Scientist: What is the target here?

Colleague: It is a Sigma-70 family RNA polymerase sigma factor from Actinomycetes, possibly one domain of it. Sigma factors direct bacterial RNA polymerase to promoters.

Scientist: These are the sequences I have, the target first and then the starting binder, a 67-residue minibinder.
Target: MGLRLVRAGKHKGDGPSLATEADVRLAYDAHGSELYRYAVRATGDGGASQDIVQEIFLRAWRSGHLFDPALASLRVWLFAIARNVVVDHHRAVGARPWLRGLTDQPADVGPPVADHSERLVHAWVVEEALERIGQEHRQAVTETYLKDRPYADVAAELGIPIGTLRSRVFYGLKALRVVLDEMEVTL
Starting binder: SEEEAEELLELFFETARFFATLLRLYVKLVRQGSNPEVVDKVATLLVNTRKHIFDFWEEYQEVRRRQ

Co-folded model of the target and the binder:
């Protein structure tokens, strides 16, 4: 939470915005059902999920001056907030909801073919997707996103300009996203 | 420079799109009852990716103020 919510002053155009209650209502009408389904999937609780969706839009409204439709779609912005609300909900319950949900569910759905299901499990999906993109792109994404290393340090270590590393990350993420989308279809 | 600002903005958007993809994957893994270690790895990647979104936005703003 390092970012201070200072008014950015961007106030141009009639594109999507979160500046008014009416804007927030339009965003709710457009994305509320999708966010609700996300919350239900993340918590397993329909009642908590309604509260979570409400909290998502309250946070979006409070930080709406930081949303710039020229920089990100409203949907992307709202789902970024959704992740944080789900994490906070997990902490409020005093346990990891997904781990608690998994232990409750394994009795019913358990990994039926644990050996071969675990080889097909989706931490693999990210690593397998990385194997499907070019080596330079894979290296750039691995160092910056998986290992969370500063770009300046990675660029210096690799002996390349920071702009080159940024380009490799950009194309690497783009390629990785395509591969992950394709693999998800077969899951 | 304007070129650097454009690069940072493109990275911001692409990182946000990547985040959305990861979030969809995360939700699917949770619903399938996947191995907790797998779910935790994707959650860690989500956290790191979210940090990069804000870092690129902040860097973009800084470059624009100098222009």
């Amino acid at each position: 939470m390092g970012l201070r919510l200072v008014r950015a002053g961007k106030h141009k155009g009639d594109g999507p915005s979160l500046a008014t209650e009416a804007d927030v209502r339009l965003a709710y009408d457009a994305h509320g059902s999708e966010l609700y389904r996300y919350a239900v999937r993340a918590t397993g609780d329909g009642g908590a999920s309604q509260d979570i969706v409400q909290e998502i839009f309250l946070r979006a409204w409070r930080s709406g001056h930081l949303f710039d439709p020229a920089l990100a779609s409203l949907r992307v912005w709202l789902f970024a907030i959704a992740r944080n609300v789900v994490v906070d909900h997990h902490r409020a319950v005093g346990a990891r909801p997904w781990l608690r949900g998994l232990t409750d569910q394994p009795a019913d759905v358990g990994p039926p073919v644990a050996d071969h299901s675990e080889r097909l499990v989706h931490a693999w999906v990210v690593e397998e997707a990385l194997e499907r993109i070019g080596q330079e792109h894979r290296q750039a994404v691995t160092e910056t996103y998986l290992k969370d290393r500063p770009y300046a340090d990675v660029a210096a270590e690799l002996g390349i300009p920071i702009g080159t590393l940024r380009s490799r990350v950009f194309y690497g993420l783009k390629a990785l996203r395509v591969v992950l989308d394709e693999m998800e279809v077969t899951l | 420079s304007e070129e650097e600002a454009e690069e940072l903005l493109e990275l911001f958007f692409e990182t946000a799109r990547f985040f959305a993809t990861l979030l969809r994957l995360y939700v699917k893994l949770v619903r399938q009852g996947s191995n907790p270690e797998v779910v935790d790895k994707v959650a860690t990647l989500l956290v790191n990716t979210r940090k990069h979104i804000f870092d690129f936005w902040e860097e973009y703003q800084e470059v624009r103020r100098r222009q």
Where does the binder sit?

Colleague: It is modelled with two helices against the target. Helix 1 runs past a basic, greasy stretch of the target: Arg166, Phe170, Leu173, Lys174 and Arg177, then the acidic Asp181 and Glu184. Helix 2 faces the target's Tyr145, Asp148 and Tyr151. Every structure and every verdict on binding that I give comes from computation, not from an experiment.

Scientist: The first step is S34Y with T49F. Should this variant bind the target worse than the starting design?

Colleague: Yes, worse is the prediction, so the start remains the best design so far. Binder Ser34, in the loop, only grazes the target's Leu102, while Thr49 on helix 2 rests against the target's Tyr145. With both changes, the model finds no placement it can trust. Two bulky aromatics replacing small side chains may be hard to accommodate.

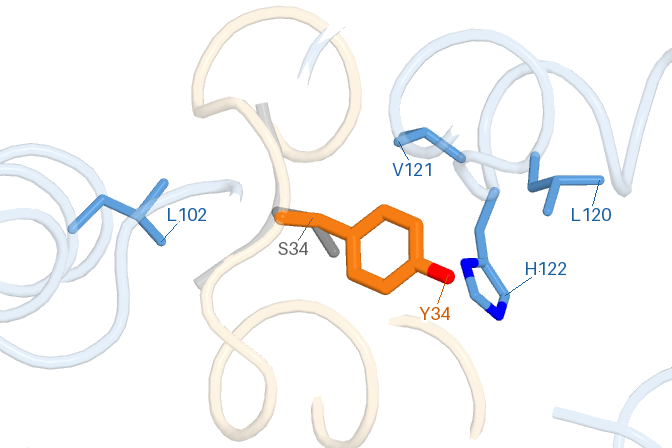
Close-up of S34Y on the earlier design's pose, with the old side chain in gray, the new one in orange and the target's Leu102, Leu120, Val121 and His122 in blue. Throughout, dashed lines are the polar contacts of just the one model drawn; the discussion ignores those that don't recur across predictions.

Scientist: Next, S34A, V38Q and R50A together. Does predicted binding get worse or better?

Colleague: Worse, most likely, and the best design so far is unchanged. Binder Val38, on helix 2, packs against the target's His122 and Ala123; Arg50 has no lasting contact. The variant has no reliable pose. Glutamine is more polar than valine, which may suit that spot less, but three changes came together and none can be singled out.

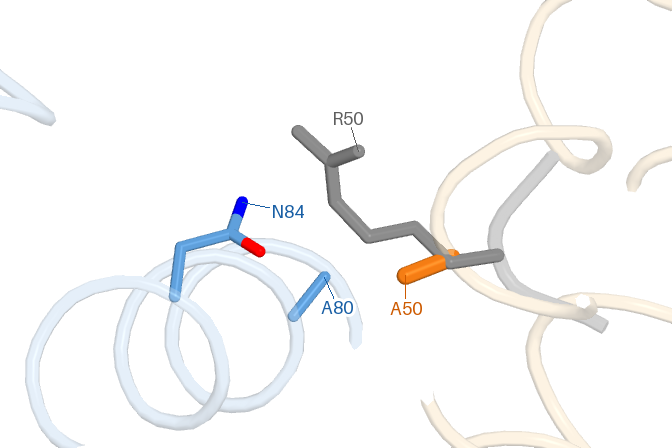
Close-up of R50A on the earlier design's pose, with the target's Ala80 and Asn84.

Scientist: After F13Y and L22Y, how well is the binder expected to bind?

Colleague: Probably far less well than before, so neither change is kept. Both residues are on helix 1. Phe13 packs on the target's Ala72, and Leu22 lightly touches its Leu180. The variant's placement is too uncertain to read new contacts. Each tyrosine brings a polar hydroxyl to a greasy position, a possible cost.

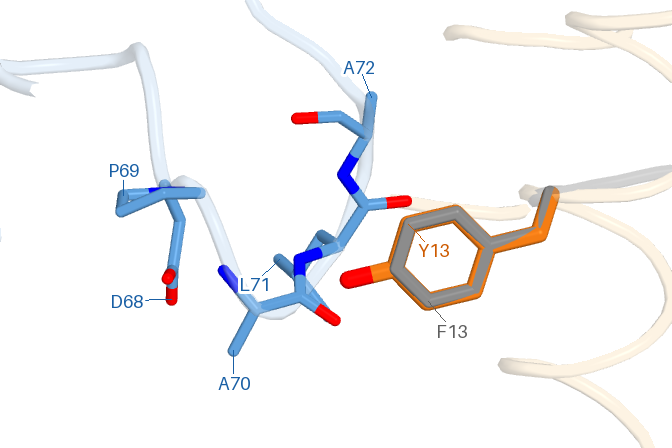
Close-up of F13Y on the earlier design's pose, with the target's Asp68, Pro69, Ala70, Leu71 and Ala72.

Scientist: Is it correct to say that E14D with L23F outperforms the best design so far?

Colleague: Incorrect; it is predicted to underperform, and the start still stands. Binder Glu14, on helix 1, forms a salt bridge with the target's Arg177 and lies along Phe170 and Lys174. Leu23 has no steady target contact. Aspartate keeps the charge on a shorter side chain, but with no dependable pose, the loss can't be assigned to either change.

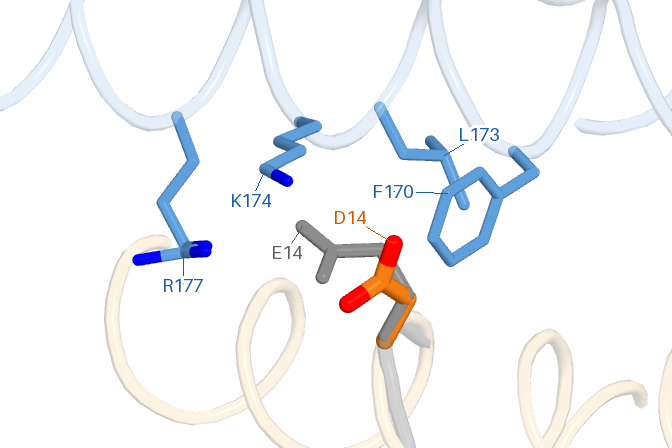
Close-up of E14D on the earlier design's pose, with the target's Phe170, Leu173, Lys174 and Arg177.

Scientist: Now L29E and R31E. Should this one bind worse than the best design so far?

Colleague: Yes, far worse by prediction, and it is dropped. Leu29, near the end of helix 1, packs on the target's His122, whereas Arg31 has no steady contact. No trustworthy pose emerges afterwards. Glutamate gives up leucine's greasy surface for a charge, which may hurt at 29, though R31E could contribute too.

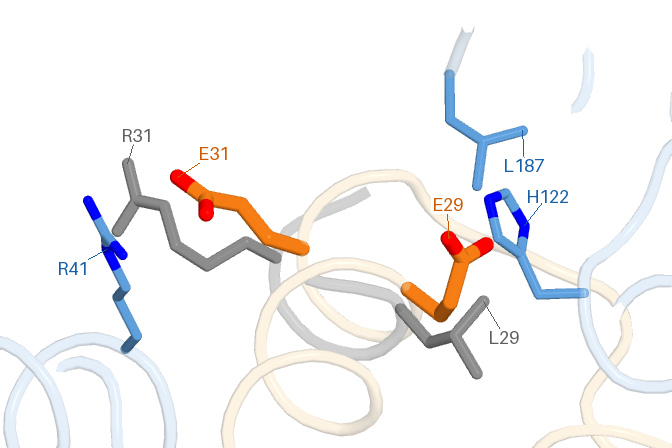
Close-up of L29E and R31E on the earlier design's pose, with the target's Arg41, His122 and Leu187.

Scientist: Does E14P with R24M make predicted binding better or worse?

Colleague: Worse, most likely, leaving the best design so far as it was. Glu14 holds the target's Arg177, and Arg24, further along helix 1, forms salt bridges with the target's Asp181 and Glu184. Neither replacement can make such a bridge, and proline tends to break helices. The model no longer places the binder confidently, and the two effects can't be separated.

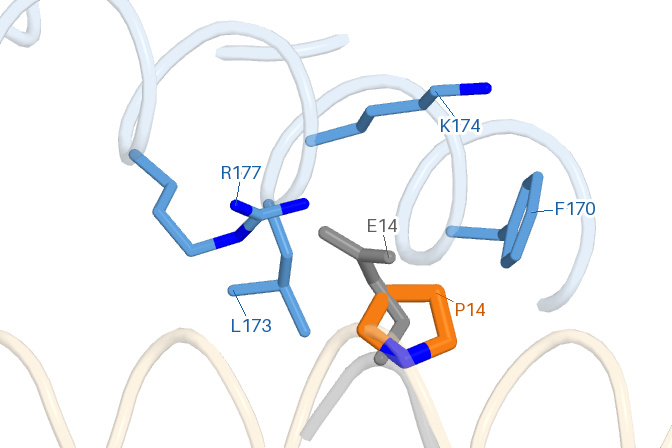
Close-up of E14P on the earlier design's pose, with the target's Phe170, Leu173, Lys174 and Arg177.

Scientist: After V38S and L45E, how well should it bind?

Colleague: Probably less well than before, so both are set aside. On helix 2, Val38 covers the target's His122 and Ala123, and Leu45 packs on Tyr145 and Leu146. The variant's pose can't be relied on. A charge at 45 probably suits those greasy neighbours poorly, but V38S may share the blame.

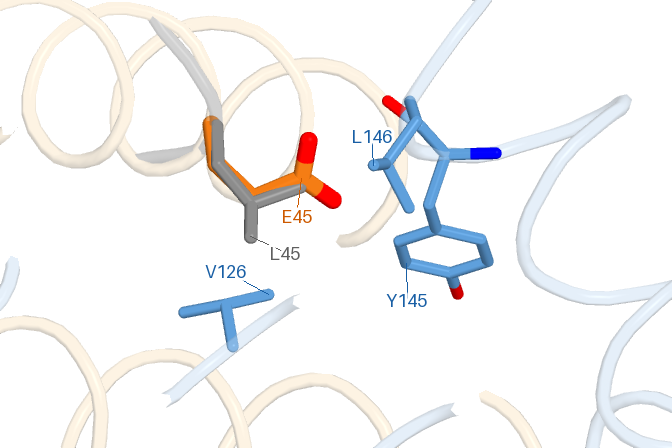
Close-up of L45E on the earlier design's pose, with the target's Val126, Tyr145 and Leu146.

Scientist: Does F19H with Y60F outperform the best design so far?

Colleague: Correct, and by a large margin in the predictions; both changes are carried forward. Phe19 on helix 1 had packed on the target's Arg83, and Tyr60 on helix 2 had grazed its Leu71. In the new model the binder shifts, and neither His19 nor Phe60 keeps a steady target contact. The contacts at these positions therefore don't explain the gain.

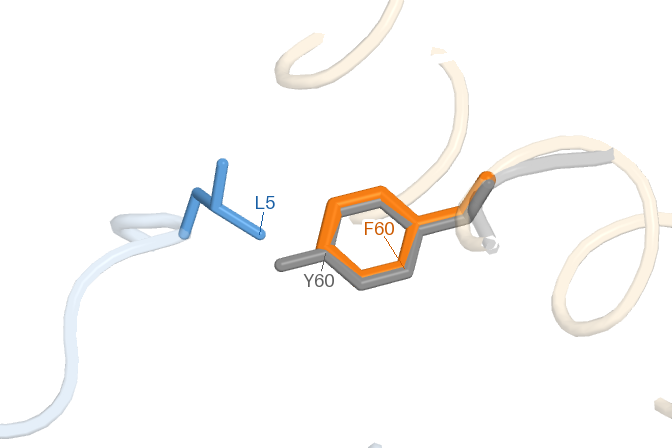
Close-up of Y60F, with the old binder laid onto the new pose and the target's Leu5.

Scientist: On that new best, V38E, K41R and H52K. Should it bind worse?

Colleague: No, it should bind better, and all three are kept. On helix 2, Val38 had packed on the target's Ala123; Glu38 packs on Trp124 and hydrogen-bonds to the backbone of Val125. Residue 41 goes from grazing the target's Glu127 to packing on Trp124. Lys52 keeps His52's contacts with Thr144 and Tyr145, loses Tyr151, and gains a salt bridge with Asp148. That opposite-charge pairing may help, but the pose also shifts, so no single change earns the credit.

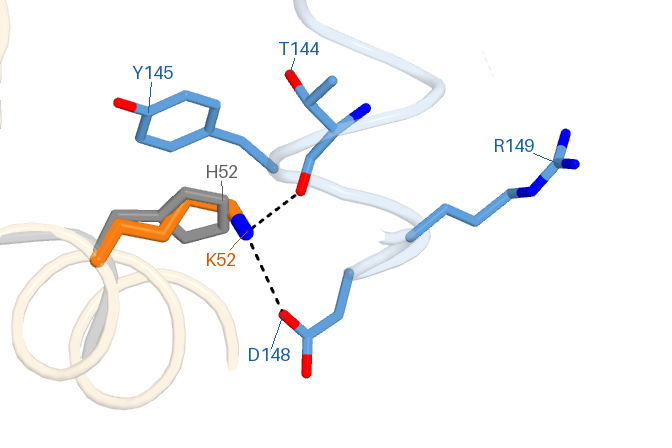
Close-up of H52K, with the old binder laid onto the new pose and the target's Thr144, Tyr145, Asp148 and Arg149.

Scientist: Do F12N and F13V make predicted binding better or worse?

Colleague: Most likely neither, so they are not adopted. On helix 1, Phe12 had packed on the target's Gln54, and Phe13 on Gln54, Phe57 and Leu58. Asn12 and Val13 hold nothing steadily. The pose moves: binder Leu11 gains the target's Tyr151, while Lys52 loses its bridge to Asp148. Such gains and losses may roughly cancel.

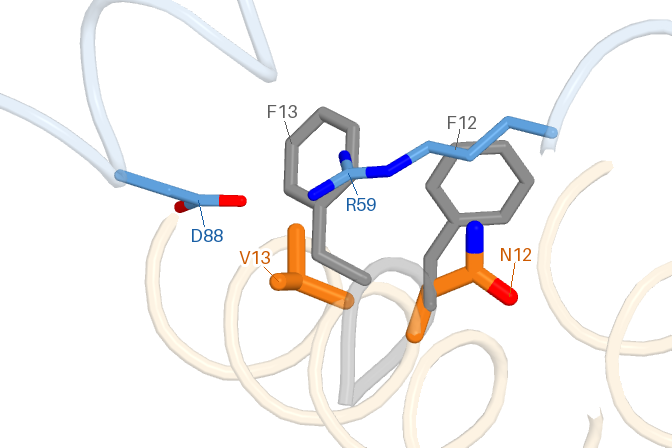
Close-up of F12N and F13V, with the old binder laid onto the new pose and the target's Arg59 and Asp88.

Scientist: After D55I and F56L, how well is it expected to bind?

Colleague: Probably better than before, and this becomes the best design so far. On helix 2, residue 55 has no steady target contact before or after. Leu56 still packs on the target's Tyr151, as Phe56 did, so a greasy side chain remains there. Elsewhere, binder Leu11 gains Tyr151 and Asn48 gains a hydrogen bond to the backbone of Leu146. Which change matters more is unresolved.

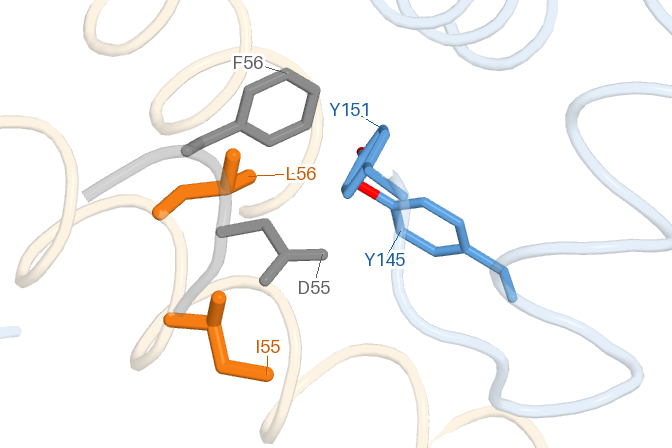
Close-up of D55I and F56L, with the target's Tyr145 and Tyr151.

Scientist: Is E59D with V63A an improvement on that?

Colleague: Incorrect; predicted performance is on par, and the best design so far stays. Glu59, on helix 2, has a salt bridge with the target's Arg166 that the shorter Asp59 lacks. Residue 63 touches nothing steadily either way. In the shifted pose, binder Arg41 pairs with the target's Glu127, which may compensate.

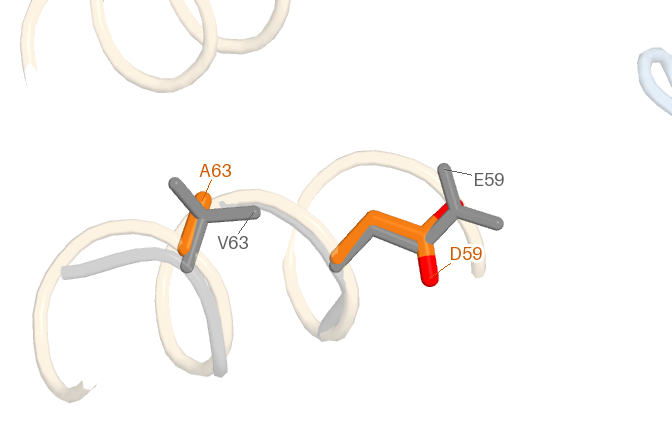
Close-up of E59D and V63A, with the old binder laid onto the new pose and no target residue near enough to be drawn.

Scientist: Then A16V, L22I and E59I. Should this variant bind worse than the best design so far?

Colleague: No, about the same is predicted, so nothing is carried forward. On helix 1, Ala16's faint contact with the target's Leu58 disappears, while Ile22 grazes Val126 and Leu180 just as Leu22 did. Ile59 can't form the salt bridge to Arg166, having no charge. Its loss again appears tolerable in this combination.

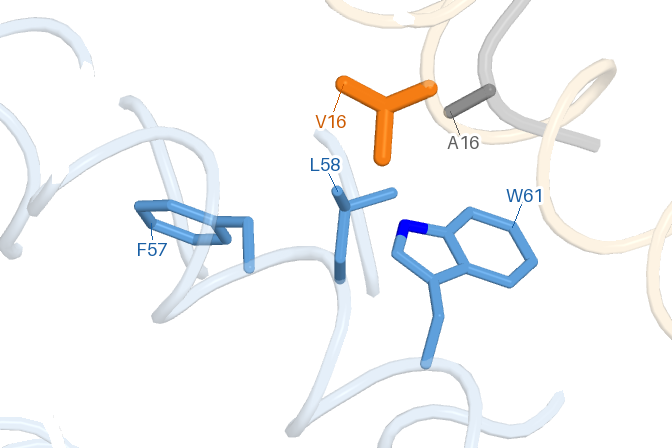
Close-up of A16V, with the target's Phe57, Leu58 and Trp61.

Scientist: Does binding get better or worse with E4D, E14A and R50N?

Colleague: Most likely neither, and the best design so far is retained. Three salt bridges vanish: binder Glu4 to the target's Arg166, Glu14 to Arg177, and Arg50 to Asp51. Ala14 still packs on Phe170, and binder Glu10 joins it there after a shift in pose. The contacts don't fully explain why so much loss costs so little.

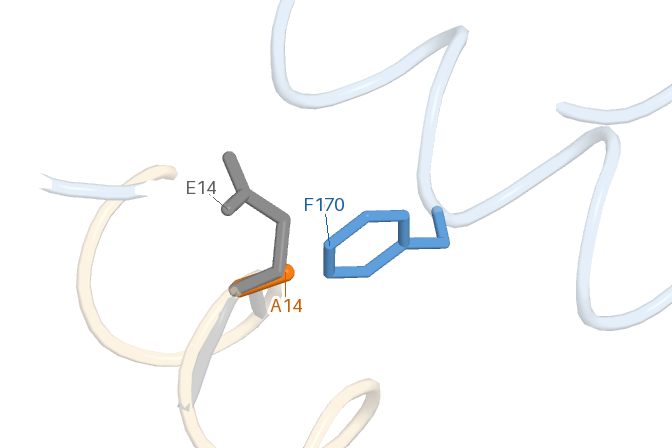
Close-up of E14A, with the old binder laid onto the new pose and the target's Phe170.

Scientist: After L11R and A16G, how well should it bind?

Colleague: Probably far less well than before, so both are rejected. On helix 1, Leu11 packs among the target's Tyr151, Arg166, Val169 and Phe170. Arg11 keeps only Arg166 and Phe170, adding a hydrogen bond to Arg166's backbone. Binder Glu4 loses its bridge to Arg166, and Thr15 its hydrogen bond to Tyr145. Placing a positive charge beside Arg166 is a likely problem, though A16G may add to it.

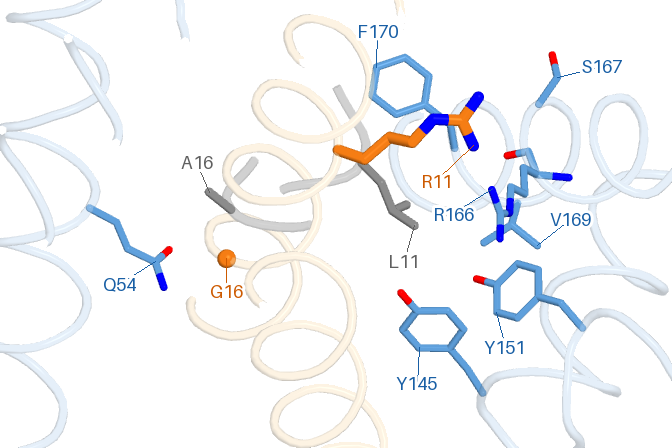
Close-up of L11R and A16G, with the target's Gln54, Tyr145, Tyr151, Arg166, Ser167, Val169 and Phe170.

Scientist: And E37G with E59D: does it outperform the best design so far?

Colleague: Incorrect; the two are predicted to be on par, and neither change is kept. On helix 2, Gly37 merely brushes the target's Trp124, where Glu37 had no steady contact. Asp59 again lacks the bridge to Arg166, but binder Glu7 now makes one, a plausible substitute of the same charge. Lys52 loses Asp148.

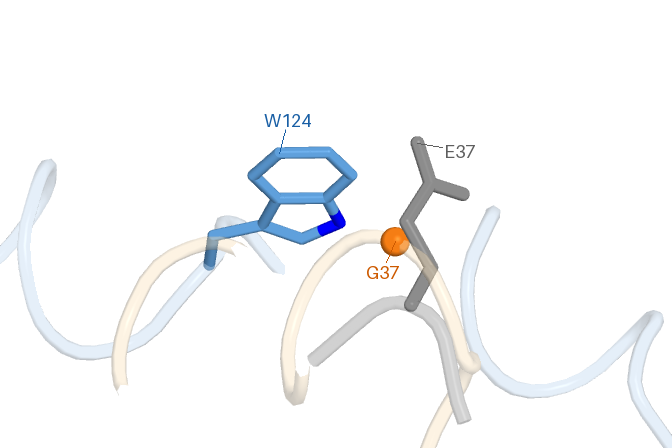
Close-up of E37G, with the target's Trp124.

Scientist: So which design finishes best?

Colleague: The one carrying F19H, Y60F, V38E, K41R, H52K, D55I and F56L, predicted to be far better than the start.
Final binder: SEEEAEELLELFFETARFHATLLRLYVKLVRQGSNPEEVDRVATLLVNTRKKIFILWEEFQEVRRRQ

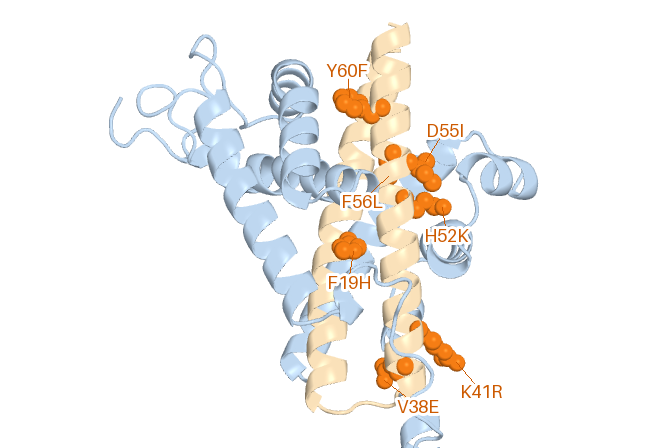
The whole final complex, with the target in pale blue, the binder in pale orange, and the side chains that differ from the start as orange spheres.

Scientist: What does this target want from a binder, then?

Colleague: On helix 1, the predictions favor a greasy residue at 11, against the target's Tyr151, Val169 and Phe170; arginine there comes with a large predicted loss, alongside A16G. Position 13 seems to accept valine in place of phenylalanine, whereas tyrosine fared badly together with L22Y. Arg24 suits the target's Asp181 and Glu184.

Acids at 4, 14 and 59 match the target's Arg166 and Arg177, but none looks indispensable: variants lacking those bridges hold level in the later pose. Proline at 14 is still best avoided.

On helix 2, the favored set is glutamate at 38, arginine at 41 and lysine at 52, around the target's Trp124 and Asp148, though those three were only tested together. Leucine fits at 45, over Val126, Tyr145 and Leu146, and at 56, on Tyr151. The predictions speak against a glutamate at 45 or 29, with the caution that each was tried alongside another change.